The target is the tRNA (guanine(10)-N2)-methyltransferase homolog from Sauria, or possibly one domain of it.

Target sequence: MALSKTGYRQYLLLLAQQNVEFRLPEIKSLLSLCDGRFSSSQELRLKSPFWILDLPSEEIARGLMKRTVCAKSIFELWGHGKSVEELHSSLKSYPIEKMAPYLQSNFTYKIIVYAFNKTLTQTEKIQRMDSLQFLPFKGRVDLKNPDHIFWFLEDHGINLGNSTEQPIGLYFGRWVSNLLH

Starting nanobody, numbered sequentially along the chain: EVQLVESGGGLVRAGGSLRLSCAASLRISPFVSINLGWFRQDPGKEREFVAAISWNGDGTSYPDSVKGRFTISKDNARNAVYLQMNNLKPEDTAVYYCAVGLGDIDDDLEWLYWGQGTQVTVSS

Predicted complex (target, then binder):
């Protein structure tokens, strides 16, 4: 199948800390059933909980989450990078027509800031959100009942402890679904 | 980028009324829910929550100790929050602080910014 199929988009899969040894067999099996693929835009790391997939539709992404026991959440991925600068470049290259349906003034939203292996203060979380002001958010924030949820995700790697060093991965995307059980 | 200045404190007899004002200079992220609130502190005690109001949404919050007697209000155009205190009692004597909290007003808020306080004294 061609890489530029009209329905395919990148999705970020956030994996659970349980069942790590079953991640690859499970996700490979699920992908084969739905014509999904691991994305060529990111190295697959067996220990990283951040996996990028190419999926043919959001319906397929939701279906994957109903069948997985290894993944916690799935996001439509809008940008990623190893630094803030790379993330921002990635976001600026993402087609605005694919973002626009979720950023309209009649929708409410919230941004969640998540860091794997680091605890962020509220001030630090706000700094990450503020770095995204170049995106055309036209709606109002609603933390209780948002129409759309977006996540800023940081990967601080394994065994870094209380390091203040830069994260090894940054991701931004639209939340699609959680593990339901 | 947050400044909070309280005013309107003073001496009042029990049963009386007082209105506190908080002038707020709020240059905070457009991506967060902002709440303004009042706390009070007796000498030698921890600060006590008094009232909160959503700045960029709807909703208020009060503890049972002041519910029905105190009313928080806002004027976004003047960057001000008010606390109307009615039927004051000697136990309402305290330093009153204006504060900014981030999050949903119905949840536990993280109160990050504080004013210097204004004294309220209620005589019997």
């Amino acid at each position: 199948m061609a890489l530029s199929k009209t329905g395919y988009r990148q999705y970020l899969l956030l994996l659970a800390q349980q069942n790590v040894e079953f991640r690859l067999p499970e996700i490979k099996s699920l992908l084969s059933l739905c014509d999904g693929r691991f994305s060529s835009s990111q190295e697959l790391r067996l220990k990283s909980p951040f996996w990028i997939l190419d999926l043919p539709s959001e319906e397929i992404a939701r279906g994957l989450m109903k069948r997985t026991v290894c993944a916690k959440s799935i996001f439509e991925l809008w940008g990623h990078g190893k630094s803030v600068e790379e993330l921002h470049s990635s976001l600026k290259s993402y087609p605005i027509e694919k973002m626009a349906p979720y950023l309209q003034s009649n929708f409410t939203y919230k941004i969640i800031v998540y860091a794997f292996n680091k605890t962020l203060t509220q001030t630090e979380k706000i700094q990450r959100m503020d770095s995204l002001q170049f995106l055309p958010f036209k709606g109002r924030v609603d933390l209780k009942n948002p129409d759309h949820i977006f996540w800023f995700l940081e990967d601080h790697g394994i065994n870094l402890g209380n390091s203040t060093e830069q994260p090894i991965g940054l991701y931004f995307g639209r939340w699609v679904s959680n593990l339901l059980h | 980028e947050v400044q909070l200045v309280e005013s309107g404190g003073g001496l009042v007899r029990a049963g009386g009324s007082l209105r506190l004002s908080c002038a707020a200079s709020l240059r905070i992220s457009p991506f967060v829910s902002i709440n303004l609130g009042w706390f009070r502190q007796d000498p030698g005690k921890e600060r006590e929550f008094v009232a909160a109001i959503s700045w960029n949404g709807d909703g208020t919050s009060y503890p049972d100790s002041v519910k029905g007697r105190f009313t928080i209000s806002k004027d976004n155009a003047r960057n001000a929050v008010y606390l109307q205190m009615n039927n004051l009692k000697p136990e309402d004597t305290a330093v009153y602080y204006c504060a900014v909290g981030l999050g949903d007003i119905d949840d536990d808020l993280e109160w990050l910014y504080w004013g210097q306080g204004t004294q309220v004294t209620v005589s019997s």

All structures and binding outcomes here are computed predictions, and none comes from a laboratory measurement.

The first design makes S29A, S33D and G103N, and it ranks worse than the starting nanobody, which remains the baseline. In the baseline's CDR1, Ser29 hydrogen-bonds to target Asp130 and Ser33 rests against target Leu143, which Gly103 in CDR3 only grazes. The variant has no reliable bound pose, so explanations are tentative: alanine lacks the hydroxyl for that bond, and aspartate brings charge to a nonpolar neighbour.

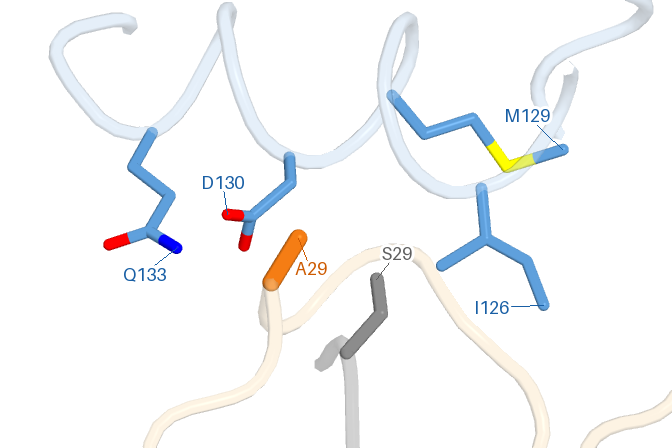
S29A near target Ile126, Met129, Asp130 and Gln133, with the old side chain gray, the new one orange and target residues blue. Only one of the repeated predictions is pictured each time, with dashes for its possible hydrogen bonds; the text counts only contacts that most of the models share.

With F31S, V32I, S33K and D58G, predicted binding is reduced. The baseline's Phe31 lies against target Tyr109, Ile111, Met129, Asp130, Leu132, Gln133 and Phe137, a largely hydrophobic patch, while its Val32 meets target Ile126. Asp58 in CDR2 makes no lasting contact. The variant cannot be placed confidently. Trading the aromatic ring for a small serine is a plausible cause, though the mutations cannot be separated.

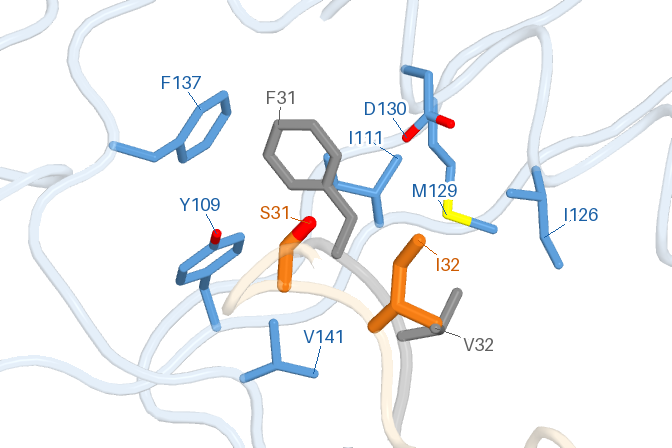
F31S and V32I, overlaid on the baseline pose near target Tyr109, Ile111, Ile126 and Phe137.

The pair P30Q and L102V comes out ahead in the prediction and becomes the baseline. Binder Pro30 sat against target Gln133, whereas glutamine only brushes that residue and target Tyr109, Phe137 and Val141. In CDR3, Leu102 hardly reached target Gln122 and Ile126, but valine packs against both. The compact, branched side chain may fit better, or removing proline may relax CDR1.

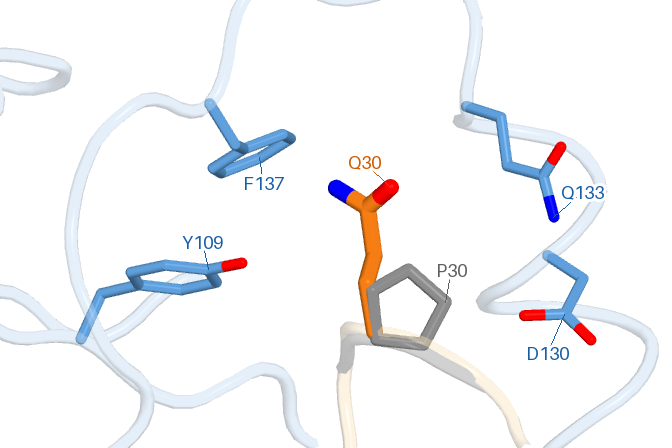
P30Q beside target Tyr109, Asp130, Gln133 and Phe137.

Combining F31Y, S33R, G103P and D106E gives a design that ranks far worse. No dependable pose emerges. Tyrosine adds a hydroxyl where binder Phe31 met mostly nonpolar target side chains, arginine brings charge toward target Leu143, and proline restricts the CDR3 backbone. Any of these could be costly. Binder Asp106 had only a marginal contact with target Lys144 to lose.

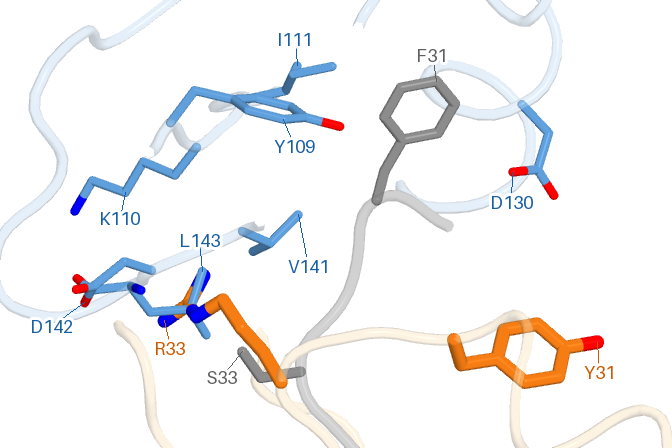
F31Y and S33R, overlaid on the baseline pose near target Tyr109, Ile111, Val141 and Leu143.

Next come V102R, D106N and E110Y, all in CDR3, and the modelled interaction gets much weaker. In the baseline, Val102 sits against target Gln122 and Ile126, Glu110 touches target Gln122, and Asp106 skims target Lys144. The new pose is uncertain, but a long, charged arginine may be hard to accommodate in the space valine occupied.

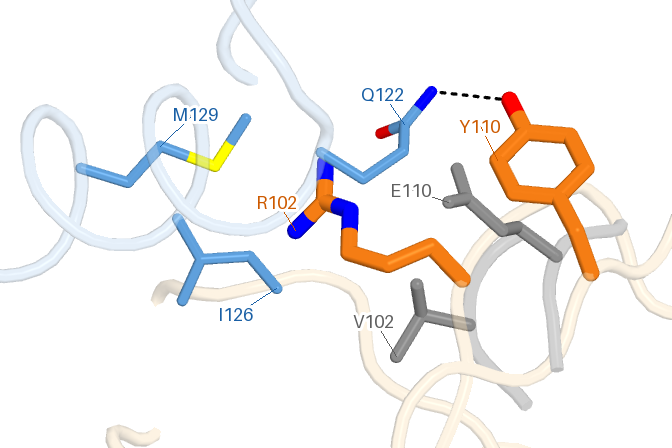
V102R and E110Y near target Gln122, Ile126 and Met129.

The design with S33I, I34Y, L109A and L112F is expected to be a stronger binder, and all four mutations are carried forward. Binder Ile33 keeps the contact serine had with target Leu143 and adds target Val141, a natural match of aliphatic side chains. Binder Tyr34 reaches target Ile126, which Ile34 did not, while Val102 loses that contact. Binder Phe112 meets target Gln122 as leucine did, and position 109 stays off the interface. The added hydrophobic contact from CDR1 is the likeliest explanation.

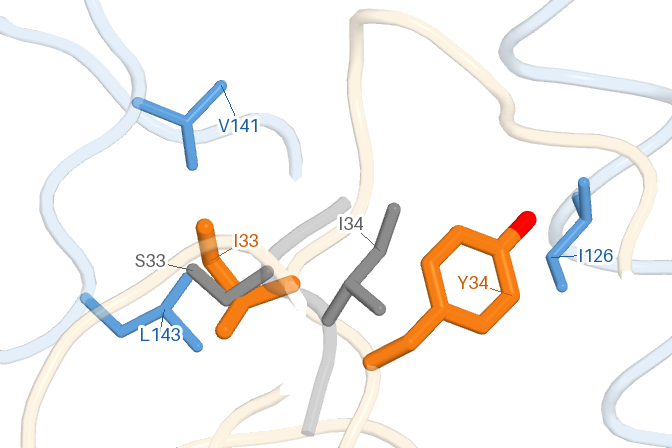
S33I and I34Y with target Ile126, Val141 and Leu143.

Mutating the same CDR1 positions with I33G and Y34H leaves the design far behind in the prediction. It has no trustworthy pose. Glycine offers no side chain to cover target Val141 and Leu143, and histidine is a smaller, more polar partner than tyrosine for target Ile126. The result fits a need for nonpolar coverage here.

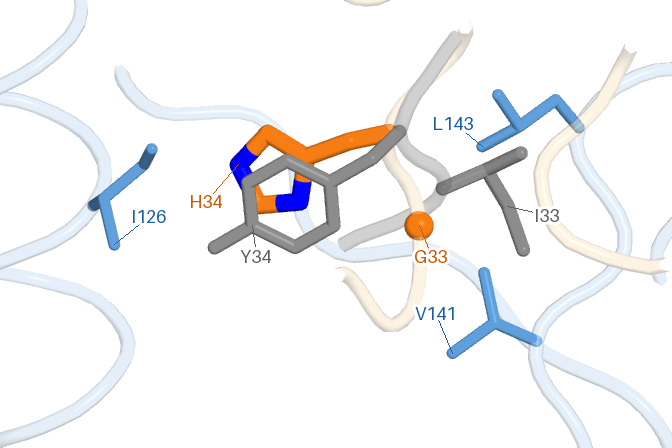
Y34H and I33G, overlaid on the baseline pose near target Ile126, Val141 and Leu143.

V32I and V102L each add a single carbon, and predicted binding is greatly reduced. Binder Ile32 keeps the contact with target Ile126 and gains Met129, while binder Leu102 meets target Gln122 as valine did. These contacts do not explain the drop. Crowding is possible, and an extra contact evidently does not guarantee a better design.

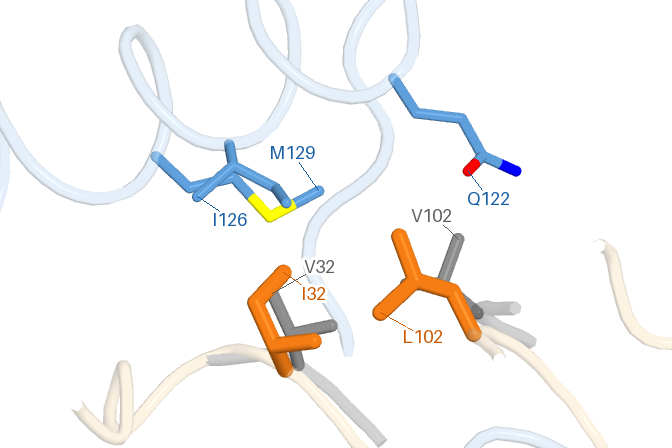
V32I and V102L beside target Gln122, Ile126 and Met129.

A design carrying I33L, Y34T and V102S ranks far worse. Binder Leu33 still covers target Val141 and Leu143, but Thr34 no longer reaches target Ile126, and Ser102 only grazes target Gln122. The salt bridge that the current baseline makes to target Lys144 passes from binder Asp106 to Asp107. Thinner packing against the target helix carrying Gln122 and Ile126 probably contributes.

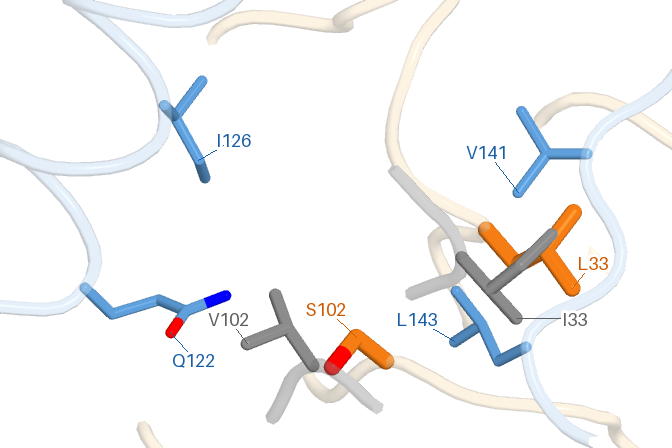
I33L and V102S with target Gln122, Ile126, Val141 and Leu143.

With S29Q, Y34T and V102L, the design is expected to be a much weaker binder. Its pose is unresolved. Glutamine can donate a hydrogen bond but may be too long to reproduce the one from binder Ser29 to target Asp130. The other mutations disturb the contacts with target Ile126 and Gln122, and each has already appeared in a design that fell behind, so none can be singled out.

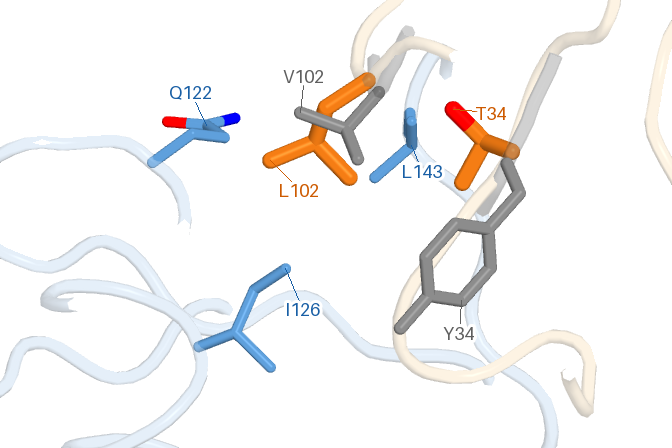
V102L and Y34T, overlaid on the baseline pose near target Gln122, Ile126 and Leu143.

After G103A and D104V, the modelled interaction gets much weaker. The binder shifts on the target: position 104 leaves target Leu143 and Lys144 for Gln122, and binder Ile105 picks up target Ile112. Binder Val102 and Phe112 lose target Gln122, and the Asp106 salt bridge disappears, although Ala103 still brushes target Leu143. Replacing a flexible glycine and putting a branched residue beside it may reshape CDR3.

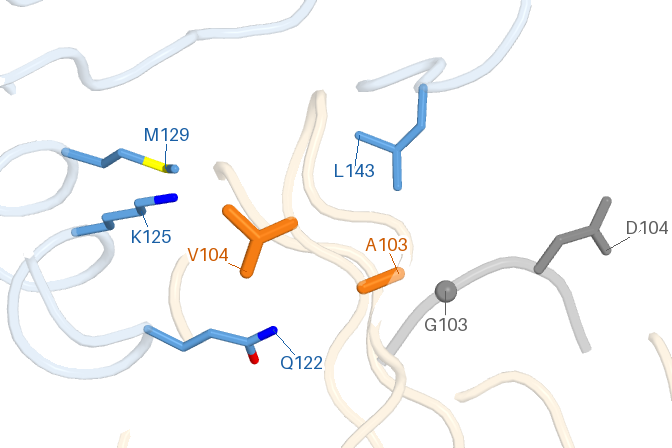
D104V and G103A, with the old binder overlaid on the new pose near target Gln122, Lys125, Met129 and Leu143.

The combination of V32I, I33K and F112Y comes out far behind in the prediction. Binder Ile32 again adds target Met129, and Tyr112 keeps target Gln122. Binder Lys33 retains target Leu143 but loses Val141, placing a charge by a nonpolar surface. Binder Val102 also loses target Gln122, and Asp107 takes over the salt bridge from Asp106. Lysine is a reasonable suspect, but so is Ile32, present in earlier designs that ranked worse.

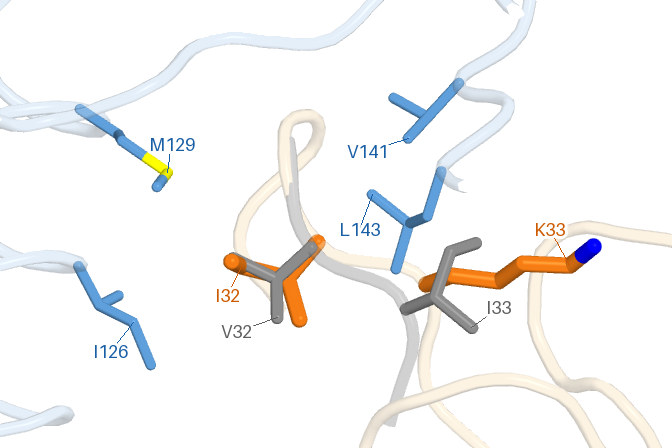
V32I and I33K near target Ile126, Met129, Val141 and Leu143.

For S29P, F31L and D104P, predicted binding is sharply reduced. No convincing pose is found. Proline at binder position 29 removes the hydroxyl that bonds to target Asp130, and at 104 it stiffens the loop beside target Leu143 and Lys144. Leucine at 31 is hydrophobic but may cover the patch around target Tyr109 and Phe137 less fully than a flat ring.

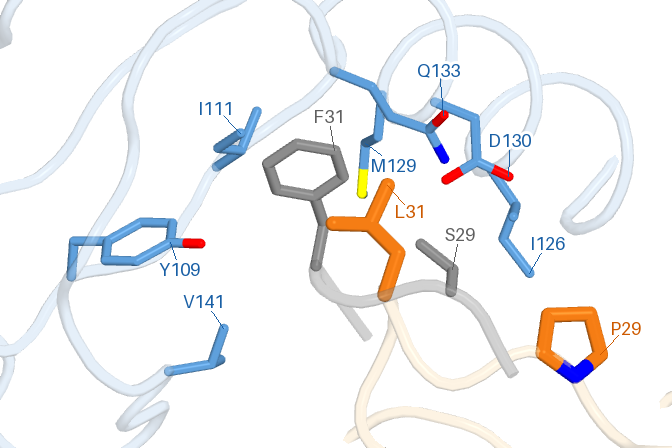
F31L and S29P, overlaid on the baseline pose near target Tyr109, Ile111, Asp130 and Gln133.

With E110Q and F112N, predicted binding is essentially unchanged, and the baseline stays. Binder position 110 gives up a faint contact with target Gln122, and Asn112 only brushes that residue where phenylalanine packed against it. This end of CDR3 therefore seems to contribute little, which also suggests that L112F was not the main source of the earlier gain.

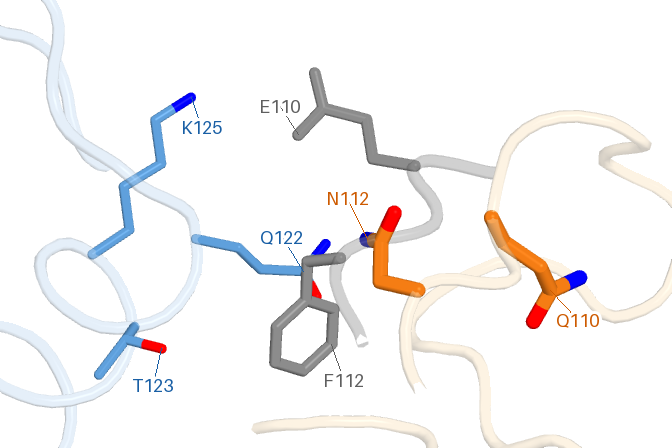
F112N and E110Q near target Gln122, Thr123 and Lys125.

The design with N56E, D104Y and I105L ranks better and becomes the baseline. Binder Tyr104 packs against target Leu143 and Lys144 as aspartate did, and adds a hydrogen bond to the backbone of Leu143. Its ring also suits the leucine and the aliphatic part of the lysine. Binder positions 56 and 105 make no persistent contact before or after, and Phe31 loses target Leu132. D104Y is the likeliest contributor, though it is not tested alone.

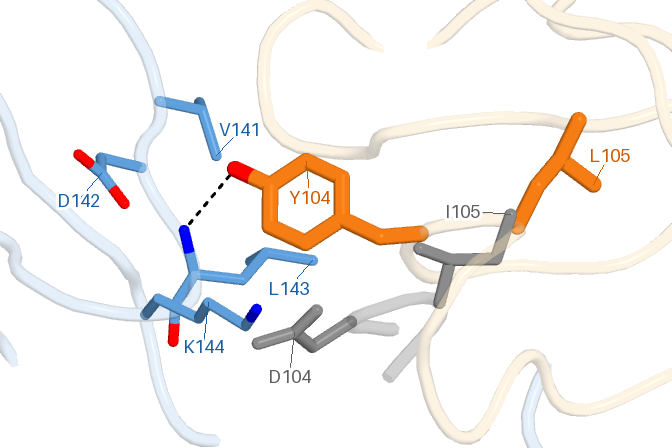
D104Y and I105L beside target Val141, Asp142, Leu143 and Lys144.

This last design is the best overall. It ranks far better than the start and has a confidently predicted interface.

Final sequence: EVQLVESGGGLVRAGGSLRLSCAASLRISQFVIYNLGWFRQDPGKEREFVAAISWEGDGTSYPDSVKGRFTISKDNARNAVYLQMNNLKPEDTAVYYCAVGVGYLDDDAEWFYWGQGTQVTVSS

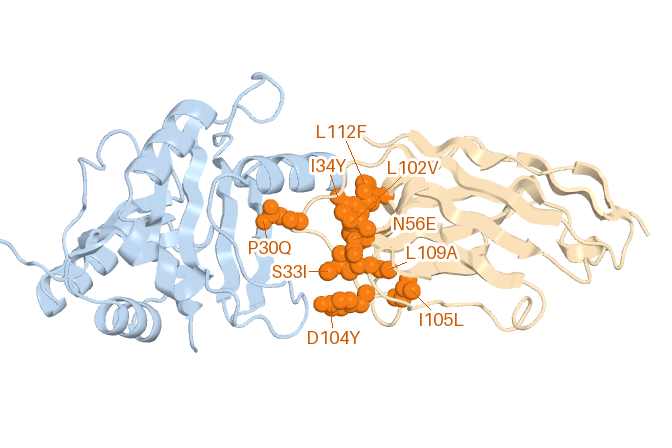
The final complex, with the target pale blue, the binder pale orange and side chains that differ from the start as orange spheres.

The predictions favor a largely hydrophobic interface supported by well-placed hydrogen bonds. In CDR1, that means Phe31 on the patch around target Tyr109, Ile111, Met129 and Phe137, a short Ser29 bonding to target Asp130, Val32 against target Ile126, and an aliphatic Ile33 over target Val141 and Leu143. Binder Tyr34 is also favored over histidine or threonine, although its contact with target Ile126 is not evident in the final model.

In CDR3, they favor a compact Val102 against target Gln122, glycine at 103, and Tyr104 offering both a ring and a hydrogen bond to the target loop at Leu143 and Lys144. Binder Phe112 ends up against target Gln122 and Ile126, but positions 110 and 112 appear tolerant.

The predictions disfavor replacing binder Ser29 or Phe31, putting charge at 33, enlarging Val32 or Val102, and placing proline at 103 or 104. Since every design changes several residues at once, these preferences are inferred from combinations.